The target is a DUF559 domain-containing protein from Gordonia.

Target sequence: MRLTRMDLPTDPHGLILRSETAGTLISDEQLRRMVSTKTLARLWPGAMADFTVVSELHAIERHRLTVIAAARAGRPGRIFSHVSSAAMHRLPMLWPDLSKVHVTSPRVGKRATNIIRHQAIVDLPDIEVVDGVTVTSIERTACDVARMGTNRQALAVLDAALRRDADPDRMRQILDSCRGFKGVEMLRRALAHANASSESVGESLSRAVMLEFPDLPVPRQLVKIVDDHGRFIARVDFLLANRVIGEFDGMVKYSGGLGTEPARQTVVKEKAREDKLRAQGYIVVRWTWPDLADKARFYAQIKKALRFGGIE

Starting minibinder sequence: MEKKEKIYKKMKKMLDVISVGEENLSDYVPSEEFSDEELKEIFEDFKKMFKGFIGEEKLKKLLS

Computed backbone of the complex, before any changes:
């Protein structure tokens, strides 16, 4: 006999806790059968959810649900941290590794199959509660994620934290407390370059890649372009040497399947905007995710635009 | 000879983690728009891009 999900006590997140089925007609054997037949997906020991719902979740929402499951079904008193805390805060990240749940504790601990334990003290101001889960603050989370990532990933998460009004003085205090920790020198460098003006992780990545080339001008961000009469034309992602406009296009578009606007209309709007910028005397260069994956080609593209603008 | 369905699923996996915590680009992957040859070329381009960002070993893990 197959039992439906409607027969199980379910929390507001869609979690079914084994501890909450003990007073029902549902046996442990029936729960195990529902997992084996893919009616339920096991997220954590003692915590399950509807298999189809879990299968359709985006990576960040699946990780959030897993963290919530670990908090509710697992050992009490945990402080979730690093990418797990970032997921709970919905803090933007570049290609994070969400395969395990992260916790931070002052006690010595061993890595388990599903958990990475980070041995450190978390100061009281760096502890928050999000959706009933004890996590590190946005400031601490951004620093922890940054020092465990590449320089590009670090800049992206630090920029994202600053966009969320993270306190840069608190982030510096956290940096000072991390002396001798893995990735601290990279965190120090990334924090010195962090900037709230990047509006997406793709813009942060673009800036990080540009900064890898010391001979490129330092980009200005979120620059408003006006015409000869002071009328607004556009706000551009990057301005290089007051001459070259750089635009990151973060959308992956395939004809006939994207957005509510026809593909032709989107192309016309982009050309019209670009034409207005060129009419004001700017060189315009656009790039995408693939361009950033090949930094030598990206660099050559930027240098070409600078040369057209009479720079170097 | 991978089925279109498996290729779209793998492309969705890649787009789902490229920029976590922002608009999910994987929601915009069309399922029926491309020929088998076109889809295979796009998929190889996605893999080249992600290999450039995270390396071959991590890409294999992501797509396994």
């Amino acid at each position: 006999m197959r039992l439906t999900r409607m027969d199980l006590p379910t929390d507001p997140h869609g979690l079914i806790l084994r501890s909450e089925t003990a007073g029902t007609l549902i046996s442990d054997e029936q729960l195990r059968r529902m997992v084996s037949t893919k009616t339920l997906a096991r997220l954590w020991p003692g915590a399950m959810a509807d298999f189809t719902v879990v299968s359709e979740l985006h990576a960040i929402e699946r990780h959030r649900l897993t963290v919530i499951a670990a908090a509710r079904a697992g050992r009490p008193g945990r402080i979730f941290s690093h990418v797990s805390s970032a997921a709970m805060h919905r803090l933007p990240m570049l290609w994070p590794d969400l395969s395990k749940v992260h916790v931070t504790s002052p006690r010595v601990g061993k890595r388990a199959t599903n958990i990475i334990r980070h041995q450190a003290i978390v100061d009281l101001p760096d502890i928050e509660v999000v959706d009933g889960v004890t996590v590190t603050s946005i400031e601490r989370t951004a620093c922890d994620v940054a020092r465990m990532g590449t320089n590009r990933q670090a800049l992206a998460v630090l920029d994202a934290a600053l966009r969320r009004d993270a306190d840069p003085d608190r982030m510096r205090q956290i940096l000072d407390s991390c002396r001798g920790f893995k990735g601290v020198e990279m965190l120090r460098r990334a924090l010195a370059h962090a900037n709230a003006s990047s509006e997406s992780v793709g813009e942060s990545l673009s800036r990080a890649v540009m900064l890898e080339f010391p001979d490129l001008p330092v980009p200005r961000q979120l620059v408003k372009i006006v015409d000869d009469h002071g009328r607004f034309i556009a706000r551009v992602d990057f301005l290089l040497a007051n001459r070259v406009i750089g635009e990151f296009d973060g959308m992956v578009k395939y004809s006939g399947g994207l957005g509510t606007e026809p593909a032709r209309q989107t192309v016309v709007k982009e050309k019209a905007r670009e034409d207005k910028l060129r009419a004001q005397g700017y060189i315009v260069v656009r790039w995408t995710w693939p361009d950033l994956a090949d930094k030598a080609r990206f660099y050559a593209q930027i240098k070409k635009a600078l040369r057209f603008g009479g720079i170097e | 000879m991978e089925k279109k369905e498996k290729i779209y699923k793998k492309m969705k996996k890649m787009l789902d983690v490229i920029s976590v915590g922002e608009e999910n680009l994987s929601d915009y992957v069309p399922s029926e728009e491309f020929s088998d040859e076109e889809l295979k070329e796009i998929f190889e381009d996605f893999k080249k891009m992600f290999k450039g960002f995270i390396g071959e070993e991590k890409l294999k893990k992501l797509l396994s």

Every structure and every effect on binding described here is a computational prediction, not a measurement.

## Variant 1: D27N

With the loop mutation D27N, the binder ends up with better predicted binding than the starting design. D27 hydrogen-bonds to target H58, whereas the neutral N27 has no steady partner. Binder N24 and S26 also let go of H58, and binder V17 loses its backbone hydrogen bond with target W95. Removing a negative charge may help, but these lost contacts do not explain the gain. This variant becomes the template, the best design so far, on which the next mutation is made.

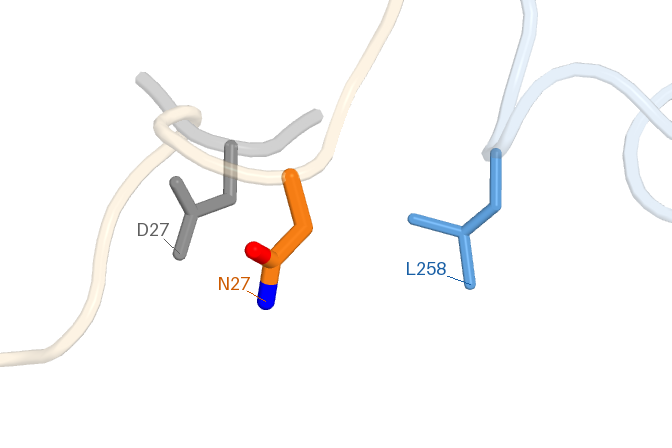
D27N near target L258, with the old binder laid onto the new pose, the old side chain in gray, the new one in orange and the target in blue. The close-ups each come from a single predicted structure, whose polar contacts are dashed; the text counts only contacts that most of the models share.

## Variant 2: G52K

G52K, in the binder's second helix, sharply diminishes predicted binding. G52 makes no lasting contact with the target, and with lysine there the binder cannot be placed reliably. One plausible reading is that a long, charged side chain does not fit next to binder F53, which lies against a hydrophobic patch of the target.

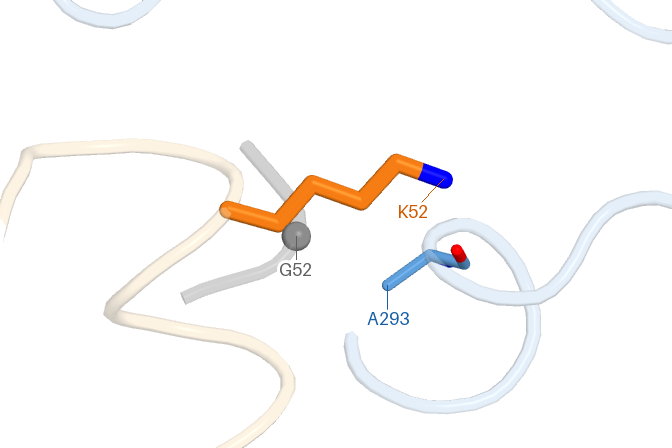
G52K near target A293, with the variant superimposed on the template's pose.

## Variant 3: E32D

In comparison to the template, the binder carrying E32D shows a large loss of predicted affinity. Neither acid at this loop position touches the target steadily, but elsewhere binder L25 comes away from target M251. Shortening the side chain by one methylene may alter how the loop lies, although the contacts say little about why the cost is so high.

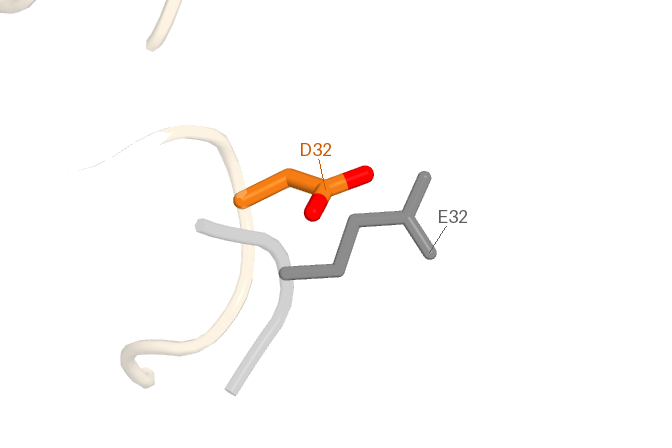
E32D, with the old binder laid onto the new pose and no target residue close enough to draw.

## Variant 4: V20G and E33D

The modeled complex suggests that the loop mutations V20G and E33D together tighten binding. V20 rests against target I60 and P96; glycine gives up that packing but keeps the backbone hydrogen bond with target M93. E33 has no regular partner in the template, while D33 grazes target G256 and L258.

The binder also shifts on the target. Its E23 now packs against and hydrogen-bonds to target W289, and the backbone bond with target W95 passes from binder I18 to V17. Binder L25 and M49 leave target M251 and A293, respectively. Glycine's flexibility may allow this rearrangement, but neither mutation is tested alone, so neither can take the credit. Both join the template.

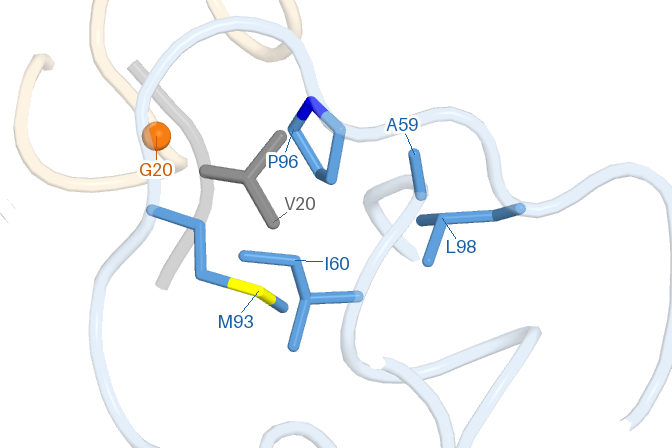
V20G among target A59, I60, M93, P96 and L98.

## Variant 5: S31E

As for S31E, the binder is predicted to bind worse than the new template. Neither serine nor glutamate holds a target contact at this loop position, so the contacts offer no explanation. Possibly another acid beside binder E32 and D33 disturbs the loop through charge repulsion.

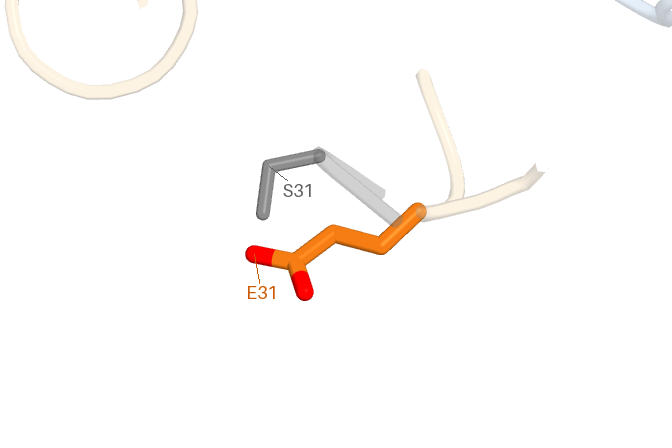
S31E, with no target residue near enough to be shown.

## Variant 6: E22F and F46M

In the double mutant E22F and F46M, predicted binding is greatly diminished. In the template, loop residue E22 forms a salt bridge with target R163, hydrogen-bonds to the backbone of target V201 and lies against target P92, S200 and V201. F46, in the second helix, leans on target M251. The variant yields no trustworthy arrangement from which to read new contacts. Phenylalanine cannot reproduce glutamate's polar bonds, and methionine replaces a rigid ring with a flexible chain, so either mutation or both could be responsible.

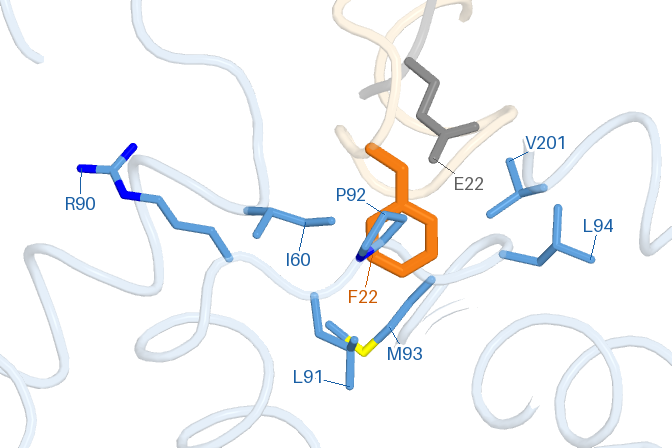
E22F near target P92, M93 and V201, with the variant overlaid on the template's pose.

## Variant 7: F46D

Compared with the template, the binder carrying F46D shows a steep drop in computed affinity. The ring's contact with target M251 gives way to a salt bridge with target K253, and the binder moves. Its L15 and F34 pick up target Y254 and G257, respectively, while its S19 and E23 both lose target W289. A new salt bridge apparently cannot make up for the hydrophobic packing and other contacts that it costs.

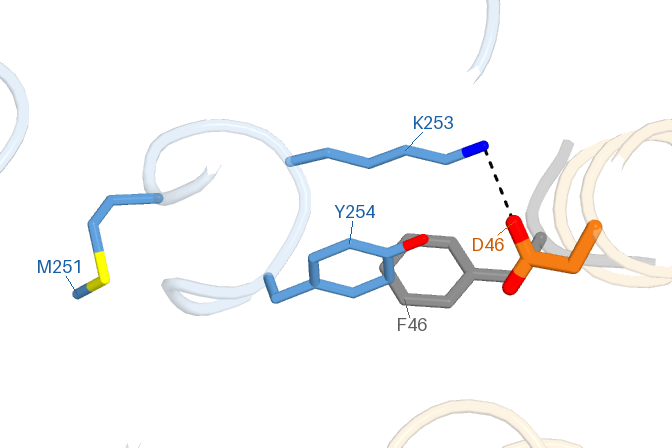
F46D beside target M251, K253 and Y254.

## Variant 8: D33K

The modeled complex suggests that D33K leaves binding about unchanged. D33 only brushes target G256 and L258, and K33 finds no stable partner. Tolerance of a full charge reversal implies that this loop position does not need an acid. The template keeps D33.

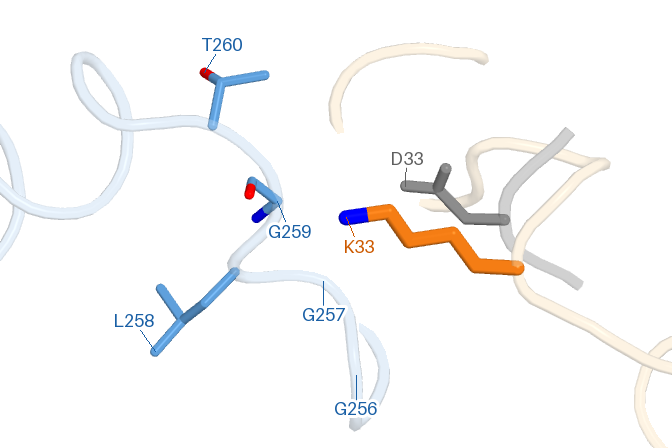
D33K beside the target stretch from G256 to T260.

## Variant 9: F34T

With F34T, the binder ends up binding far worse in the prediction. From the binder's loop, F34 covers target Y254, S255 and G256, while the small, polar threonine holds on to none of them. Binder S19 and E23 also lose target W289, although binder I18 gains packing with target W95, and binder M49 with target A293. The large ring probably anchors the loop, with effects that reach across the interface.

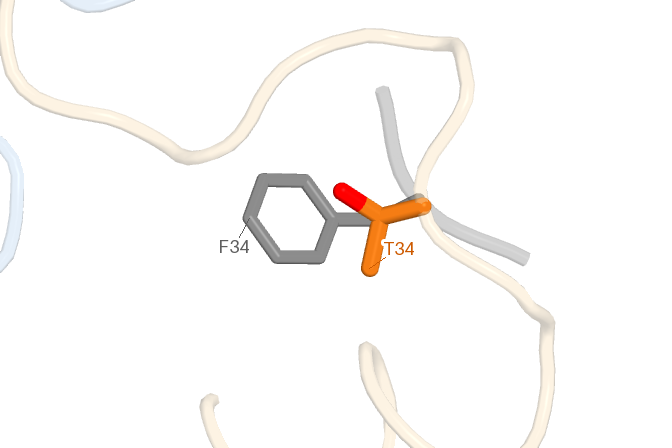
F34T, with the old binder laid onto the new pose and no target residue within drawing range.

## Variant 10: N27V and S35W

Combining the loop mutations N27V and S35W strongly diminishes expected binding. In the template, N27 just skims target K253 and S35 has no consistent contact. The variant's position on the target is too uncertain to interpret. Branched valine might restrict the loop, or bulky tryptophan might crowd it, but their effects cannot be separated.

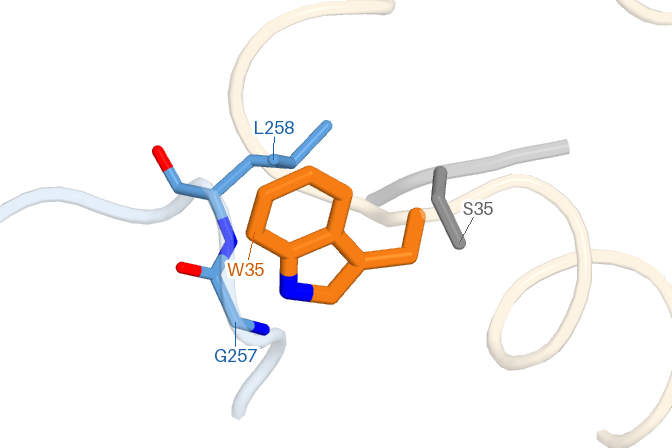
S35W near target G257 and L258, with the variant superimposed on the template's pose.

## Variant 11: Y28F

Relative to the template, the binder carrying Y28F shows a loss of predicted affinity. Both rings at this loop position sit against target M251, but F28 lacks the backbone hydrogen bond with target Y254. As the binder shifts, its D45 also loses a hydrogen bond to Y254 and its F34 leaves target S255, while its M49 gains target A293. The mutation removes only a hydroxyl, which takes no part in a bond between backbones, so the effect is presumably indirect, through the seating of the loop.

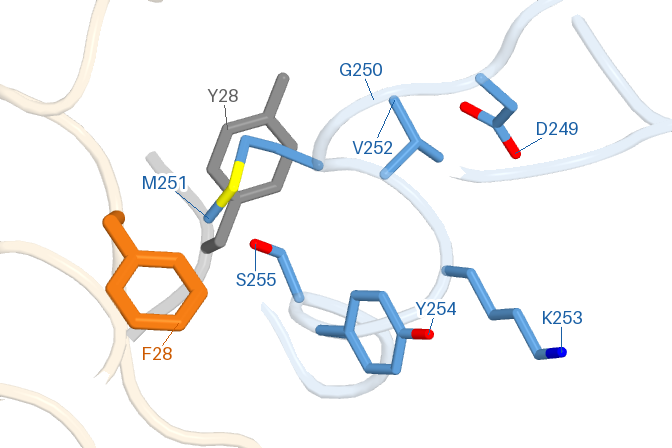
Y28F alongside the target stretch from D249 to S255, including M251 and Y254.

## Variant 12: S19Y

Modeling suggests that S19Y greatly loosens binding. S19, at the end of the binder's first helix, nestles against target W289, and with tyrosine no dependable binding arrangement emerges. An aromatic ring can pair well with tryptophan, but only if there is room, and this site may have space for just a small side chain.

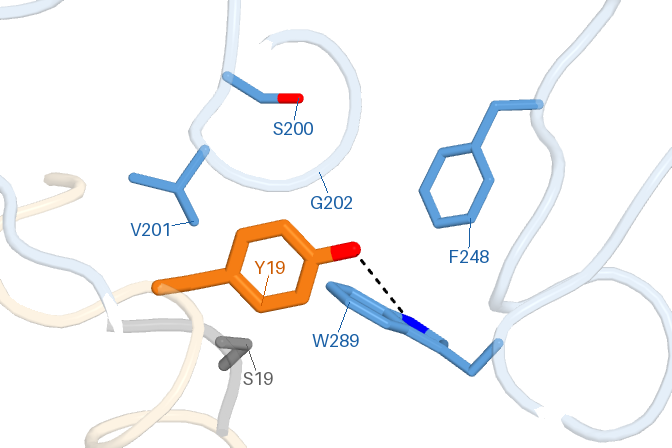
S19Y with target S200, V201, G202, F248 and W289.

## Variant 13: D45N

As for D45N, in the second helix, the binder is expected to bind far worse. Both aspartate and asparagine hydrogen-bond to target Y254, so the contacts do not account for the drop. A charged carboxylate generally accepts a stronger hydrogen bond than a neutral amide, which could be part of the reason.

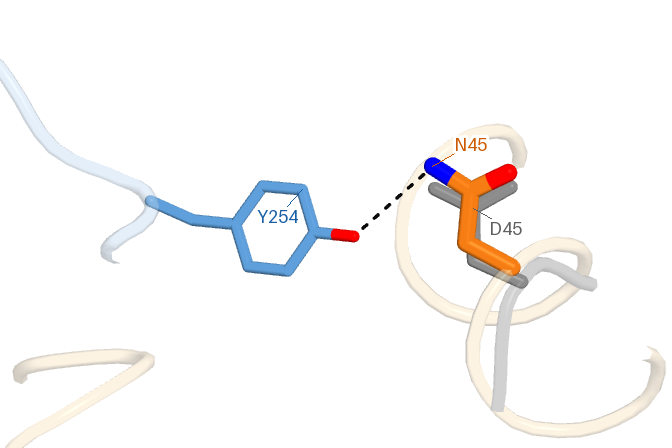
D45N next to target Y254.

## Variant 14: I54F

In the I54F mutant, predicted binding is enhanced. Both side chains reach from the second helix to target W95, but phenylalanine offers a broader, aromatic face that may suit the indole ring better. The gain comes even though binder V17 loses its backbone hydrogen bond with W95 and binder E22 no longer touches target P92. I54F joins the template.

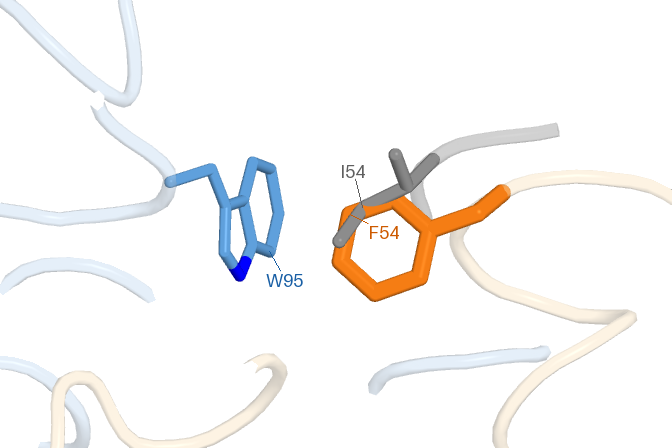
I54F against target W95.

## What the target wants

The best design carries V20G, D27N, E33D and I54F. It is predicted to bind far better than the starting design, and its interface is modeled with confidence.

Final sequence: MEKKEKIYKKMKKMLDVISGGEENLSNYVPSEDFSDEELKEIFEDFKKMFKGFFGEEKLKKLLS

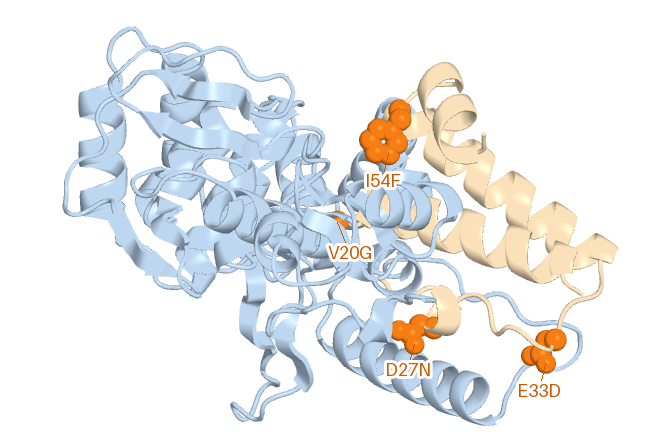
The whole final complex, with the target in pale blue, the binder in pale orange and the side chains that differ from the start as orange spheres.

The predictions favor hydrophobic, often aromatic, side chains on two parts of the target. On the patch formed by target W95, L205, W289, L292 and A293 lies binder F53, never varied here, with phenylalanine preferred over isoleucine at neighboring position 54. Along the target loop from M251 to G256, the favored binder residues are tyrosine at 28 and phenylalanine at 34 and 46. Binder M49 spans both regions.

Among the binder's polar residues, the predictions favor aspartate over asparagine at 45, facing target Y254, and small serine over tyrosine at 19, against target W289. The best design also keeps E22 and E23, hydrogen-bonded to the backbone of target V201 and to target W289, respectively, though neither is tested alone. Binder position 27 does better with asparagine than aspartate, glycine at 20 is supported only in combination with D33, and position 33 accepts either charge.

The predictions argue against bulk at binder positions 19 and 52, and against small polar replacements for the rings at 34 and 46. They also call for care at loop positions 31 and 32, where a mutation can weaken modeled binding without any steady contact with the target.